# Fitting a nanobody to a bacterial acylphosphatase

How does a binder grip a surface that mixes positive charge with aromatic rings? This site on a bacterial acylphosphatase presents arginines, tyrosines and a glycine-containing loop with exposed backbone. Covering them displaces water, and each buried polar group needs a new partner.

Target sequence: MMEEKTSPATGRIRKHVWYSGHVQGVGFRYTAHRLAQRYGVAGFVRNLRDGRVELVAEGQPSEVEAFLNAVSQAMAGYITHQETVCESPEGLTHFRIAY

Starting nanobody: EVQLVESGGGLVKPGGSLRLSCAASGFTFSRYDMAWFRQAPGKEREFVSAILWSGNTFYADSVKGRFTISRDNAKNSLYLQMNSLRAEDTAVYYCAAERSINDDDDDDEEDSYWGQGTLVTVSS

In silico complex, binder last:
Amino acid sequence: MMEEKTSPATGRIRKHVWYSGHVQGVGFRYTAHRLAQRYGVAGFVRNLRDGRVELVAEGQPSEVEAFLNAVSQAMAGYITHQETVCESPEGLTHFRIAY
Amino acid sequence: EVQLVESGGGLVKPGGSLRLSCAASGFTFSRYDMAWFRQAPGKEREFVSAILWSGNTFYADSVKGRFTISRDNAKNSLYLQMNSLRAEDTAVYYCAAERSINDDDDDDEEDSYWGQGTLVTVSS
């Protein structure tokens, strides 16, 4: 299981991030969705019941890292903590907001 | 029982306009963030626009400048004014509600509610 964070056939990775802080009700999901359109990433973003925002990004490593850095920079004043886990890609094709 | 009932869809030519409405009942409308999503044949449902309980609005880049979301809390209604319509706007449009975190979410009996959709067809 730990094994493959990067798919050998496509070179893509998947990162799963949870953001804590004053992250809901401030346009986080909509900002992430807009930023995702600038990078070659697929995935989703949604609010969790515990007050966090959950985000998944799949794509080439450099695109995923650039996207996540952009999200962290745009929302820096709201985020107090984040956790990131690498996962195997699921083959997502678009970045969407999930309710 | 919660209900979200969309109306106002129809057939329109490119460049035309339509106004969608969503009548809500069964929950305290003013405490919810409201949104429109759409699903074209063969595609995944996608975000169109949201208006938070606070009145703040957000739009997908594909519709910004052409669509305007609004809500009327006295009438428990959500609206989407769609101008300069294009063929790629053809889809079933769904009204959605999500509990606002400003109510100190504790529990959510439901994280979201969805309507049944209204069809918009933009065709020459």

Every structure and binding effect here is computed, and none is measured. Residues are numbered sequentially along each chain, without an antibody numbering scheme. Each round makes one replacement in the parent, the best binder so far.

## Round 1: E98D

What happens to affinity when E98D is introduced into the binder's CDR3?

Result: Predicted affinity rises. Both glutamate and aspartate form a salt bridge with target R29 and lie against target Y99. The partners are unchanged, so the shorter acid may simply fit this space better. E98D is carried forward.

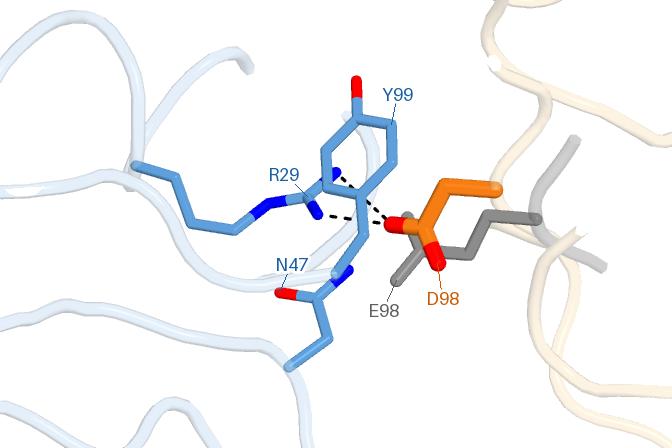
E98D with target R29, N47 and Y99, showing the old side chain in gray, the new one in orange and target residues in blue. These views use one predicted model apiece and draw its polar contacts as dashes; the text counts only contacts that most of the models share.

## Round 2: N102L

Which direction does binding move with N102L in CDR3?

Result: Nowhere; predicted binding stays about flat. Asparagine only grazes the target, whereas leucine rests against target N47, L48 and R49 and makes a backbone hydrogen bond to target Q24. The added contacts bring no clear benefit, and the parent stands.

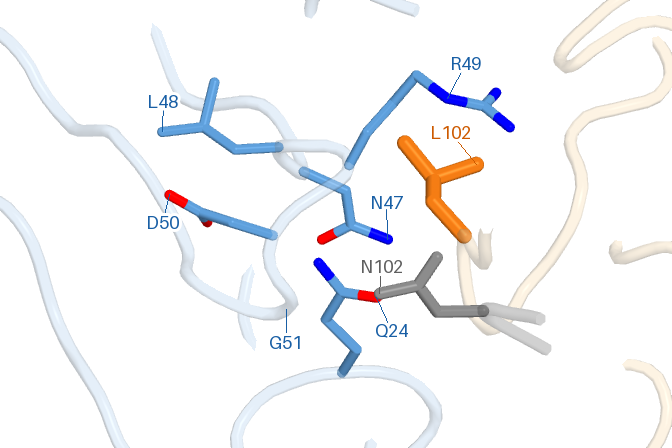
N102L with target Q24, N47, L48 and R49.

## Round 3: D111Q

Does D111Q in CDR3 weaken or strengthen binding?

Result: It strengthens predicted binding. Aspartate lies against target R49 and forms a salt bridge with it, while glutamine only brushes target N47, L48 and R49. These contacts do not explain the gain, though removing a charge may ease repulsion within this very acidic binder loop. D111Q joins the parent.

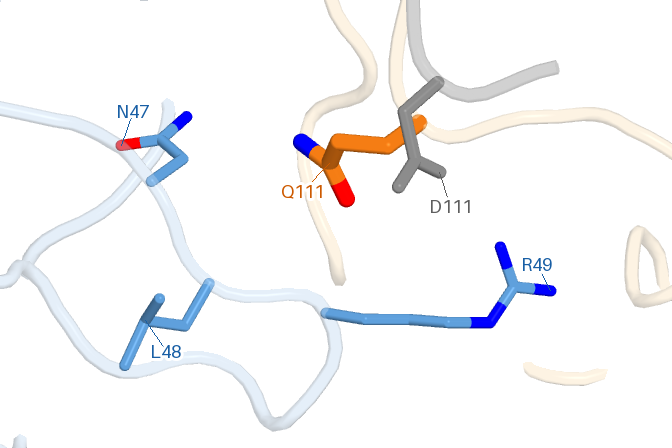
D111Q with target N47, L48 and R49.

## Round 4: F58P

Does F58P in CDR2 help or hurt?

Result: It hurts predicted binding badly. Phenylalanine covers target G27 and Y30; with proline, the complex cannot be modelled reliably. Losing the aromatic face and constraining the backbone could both contribute. F58 stays.

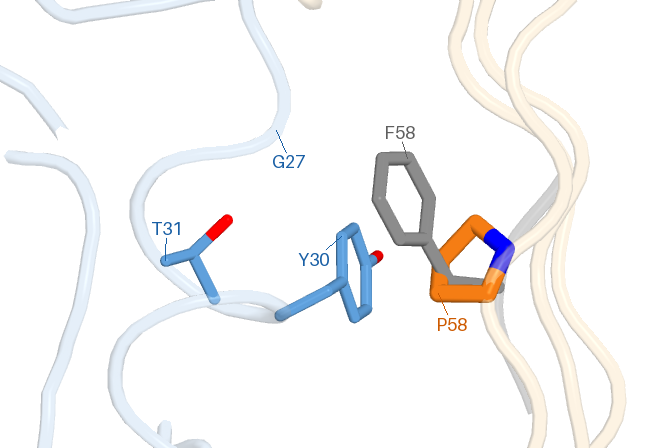
F58P with target G27, Y30 and T31.

## Round 5: I101T

Does I101T in CDR3 strengthen binding?

Result: No, predicted binding stays about the same. Isoleucine makes glancing contact with target Q24, and the threonine variant forms a backbone hydrogen bond to it. That bond may merely replace one to water. The parent is unchanged.

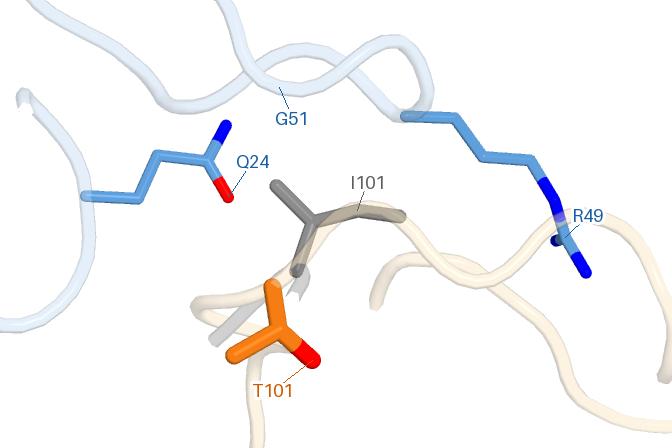
I101T with target Q24, R49 and G51.

## Round 6: D33Y

Does D33Y in CDR1 compromise recognition of the target?

Result: Yes, predicted recognition is severely compromised. Aspartate forms a salt bridge with target R29, while the tyrosine variant has no dependable placement on the target. A bulky, neutral ring probably fits poorly where a small acid meets the arginine. The replacement is dropped.

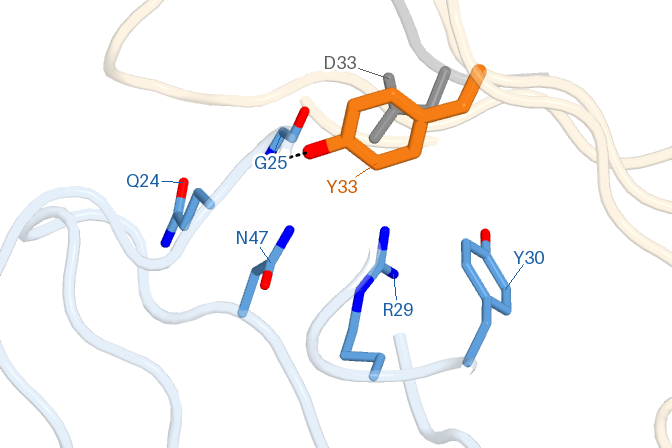
D33Y with target G25, R29 and Y30.

## Round 7: L52H

What happens to affinity when L52H is introduced into CDR2?

Result: Predicted affinity falls sharply. Leucine nestles against target V26 and Y30. Histidine instead touches target G25 and hydrogen-bonds to its backbone, while binder N102 gains a bond to the backbone of target R49. These polar contacts apparently cannot repay the lost hydrophobic packing, and L52 stays.

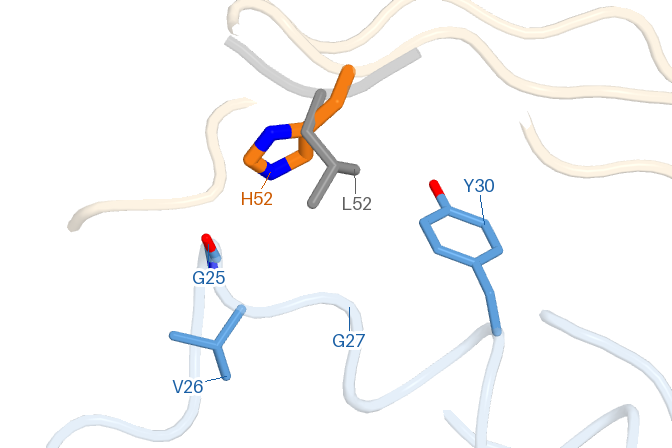
L52H with target G25, V26 and Y30.

## Round 8: W53V

Which direction does binding move with W53V in CDR2?

Result: Predicted binding stays roughly level. Tryptophan only skims target G25 and valine has no consistent partner, suggesting that the ring contributes little. Elsewhere, gains and losses may cancel: among them, binder E44 and E110 gain salt bridges to target R96 and R49, respectively, while binder D33 loses its bridge to target R29. The parent stands.

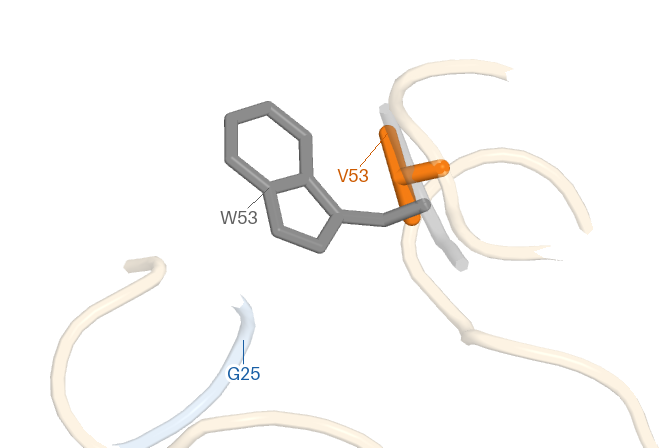
W53V with target G25.

## Round 9: S112W

Does S112W in CDR3 weaken or strengthen binding?

Result: It weakens predicted binding. Serine sits against target Y99. Tryptophan keeps that contact, reaches target Y30 and hydrogen-bonds to the backbone of target A98, but the binder shifts. Although other contacts form, binder A35 and F37 lose target Y99, and binder D33 loses its salt bridge. The large ring seems to disturb a better arrangement, so serine stays.

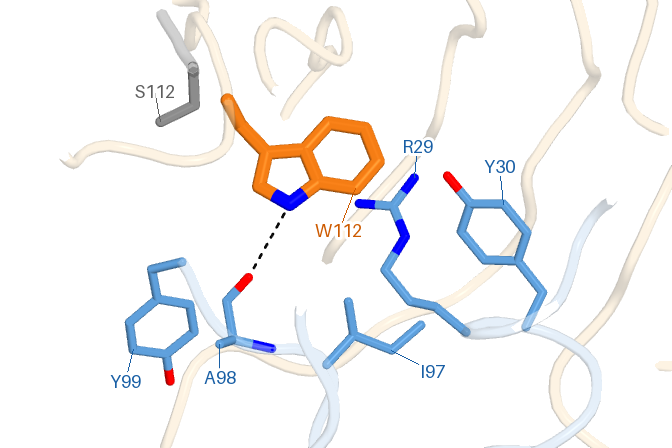
S112W with target R29, Y30, A98 and Y99.

## Round 10: S112D

Does S112D, at the same position, help or hurt?

Result: It greatly hurts predicted binding. Aspartate touches target Y99 as serine does, but binder A35 loses that ring, and binder D33 and E109 lose their bonds to target R29 and R49, respectively. New bonds from binder E44 to target H94 and R96 do not compensate. A charge beside the tyrosine may be costly to bury. The parent keeps serine.

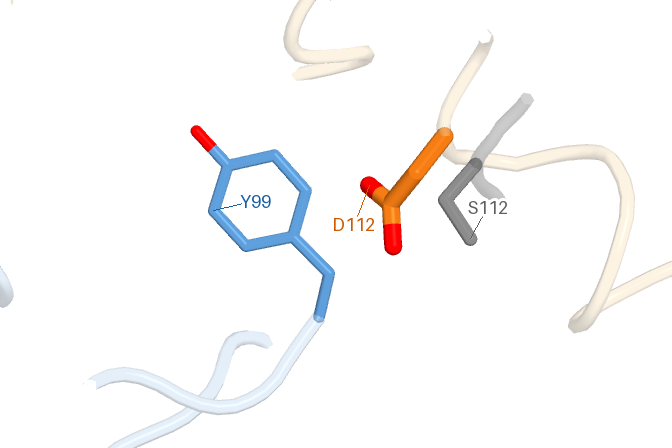
S112D with target Y99.

## Round 11: D33E

Does D33E in CDR1 strengthen binding?

Result: Yes, it strengthens predicted binding. Glutamate keeps the salt bridge to target R29, adds hydrogen bonds to target Y30 and the backbone of target G25, and leans on that tyrosine. The extra methylene plausibly brings these partners within reach. Binder R99 and D107 also gain contacts with target R49, and binder N102 with target Q24. D33E is carried forward.

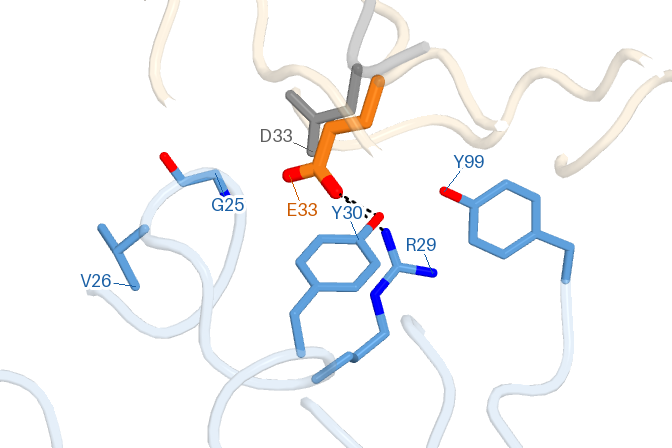
D33E with target G25, R29 and Y30.

## Round 12: R99F

Does R99F in CDR3 compromise recognition of the target?

Result: Yes, predicted recognition suffers. Binder R99 lies against target R49 despite their shared charge and makes a backbone hydrogen bond to target N47. Phenylalanine holds no lasting contact, and binder E33, N102 and D107 each lose a bond to the target. The arginine may help organize the surrounding interface, and it stays.

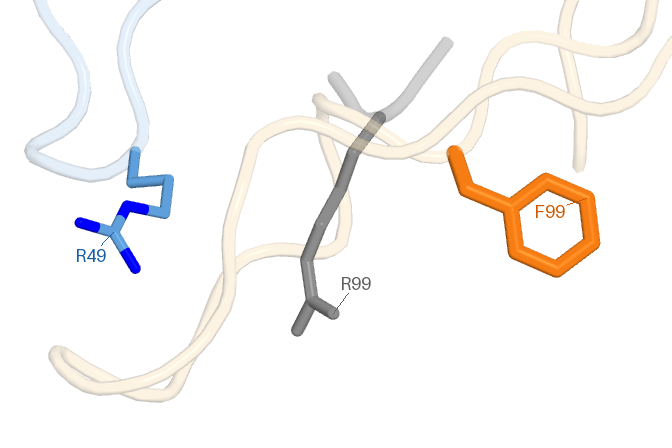
R99F with target R49.

## Round 13: N102S

What happens to affinity when N102S is introduced into CDR3?

Result: Predicted affinity holds about steady. In this parent, asparagine hydrogen-bonds to target Q24 and rests on target R49, while serine scarcely reaches either. As with leucine, contacts here seem to matter little. The parent is unchanged.

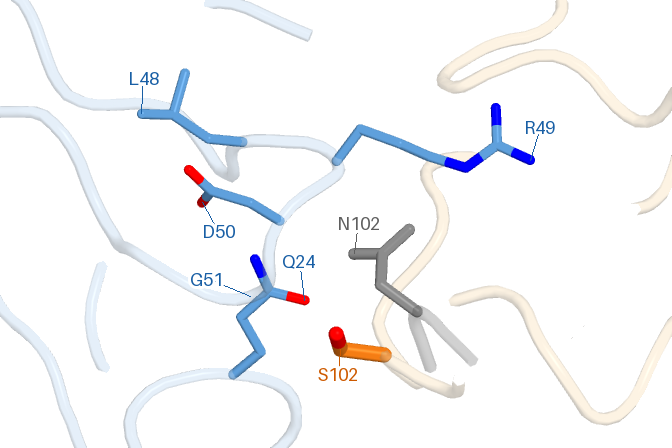
N102S with target Q24, R49, D50 and G51.

## Round 14: D106I

Which direction does binding move with D106I in CDR3?

Result: Nowhere much, by prediction. Neither side chain keeps contact with the target, which may explain the tolerance, although binder R99 stops pressing against target R49. The parent stands.

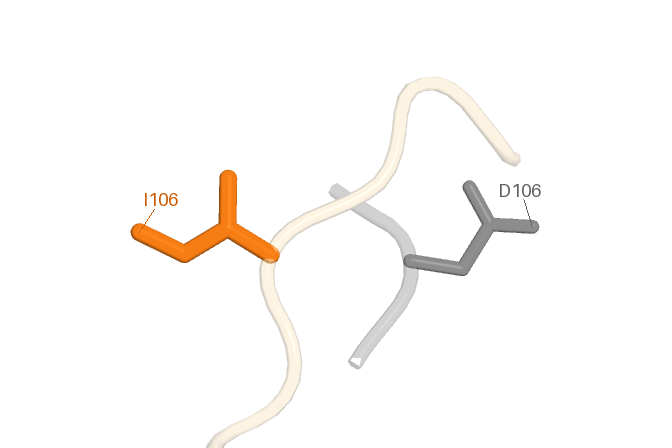
D106I, with the old binder laid onto the new pose.

## Round 15: D98E

Does D98E in CDR3 weaken or strengthen binding?

Result: It weakens predicted binding. The restored glutamate meets target R29 and Y99 just as aspartate does. However, binder E33 loses its bond to target G25, and binder R99 loses its bond to target N47 and its packing against target R49. The longer acid may unsettle its neighbors, consistent with round 1. D98 stays.

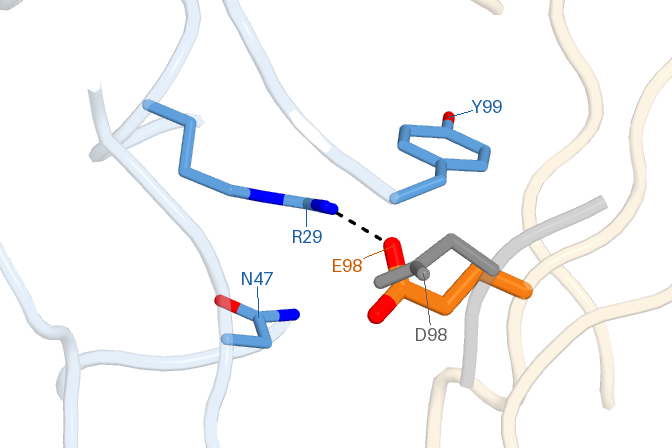
D98E with target R29, N47 and Y99.

## Round 16: D106S

Does D106S in CDR3 help or hurt?

Result: Neither; predicted binding is much the same. Serine, like aspartate and isoleucine, finds no stable target partner here. Binder N102 loses its hydrogen bond to target Q24 without evident cost, and the parent is retained.

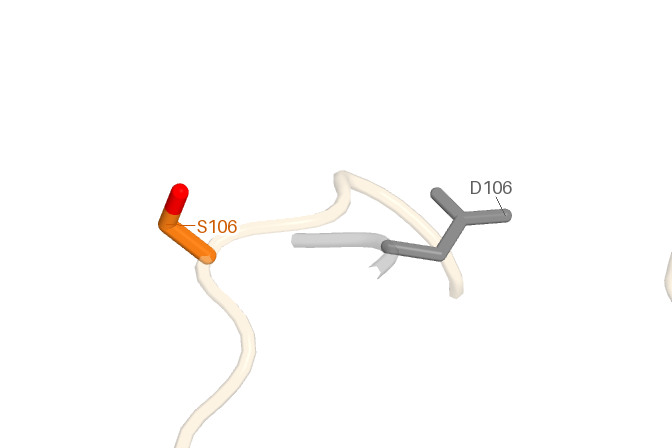
D106S, with the old binder superimposed on the new pose.

## What this target wants from a binder

The best design combines D33E, E98D and D111Q. It is predicted to bind far better than the starting nanobody, with a confidently modelled interface.

Final sequence: EVQLVESGGGLVKPGGSLRLSCAASGFTFSRYEMAWFRQAPGKEREFVSAILWSGNTFYADSVKGRFTISRDNAKNSLYLQMNSLRAEDTAVYYCAADRSINDDDDDDEEQSYWGQGTLVTVSS

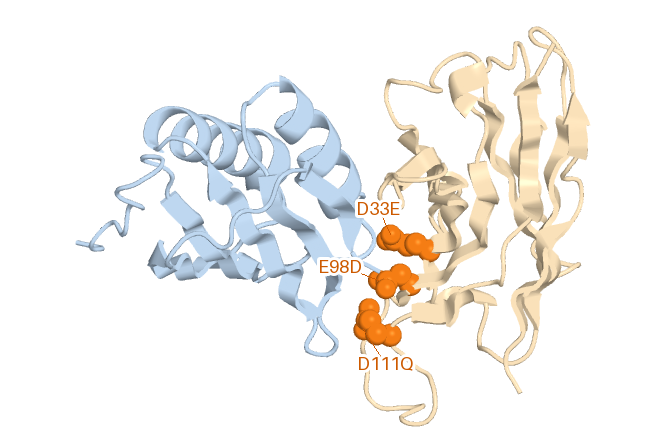
The whole final complex, with the target pale blue, the binder pale orange and side chains that differ from the start as orange spheres.

The predictions favor acids of particular lengths around target R29: glutamate at binder position 33 and aspartate at 98. They also favor hydrophobic cover over target V26, G27 and Y30, supplied by binder L52 and F58. Target Y99 lies among binder A35, F37, A96 and W114, positions untested here, and beside binder position 112, where small, neutral serine fares best of the residues tried. Near target N47 and R49, the preferred binder residues are arginine at 99 and neutral glutamine at 111.

In the binder, the predictions disfavor tyrosine at 33, histidine at 52, proline at 58, phenylalanine at 99, and bulk or negative charge at 112. Positions 53, 101, 102 and 106 tolerate the replacements tried without clear gain. An added contact is best judged together with what it displaces across the rest of the interface.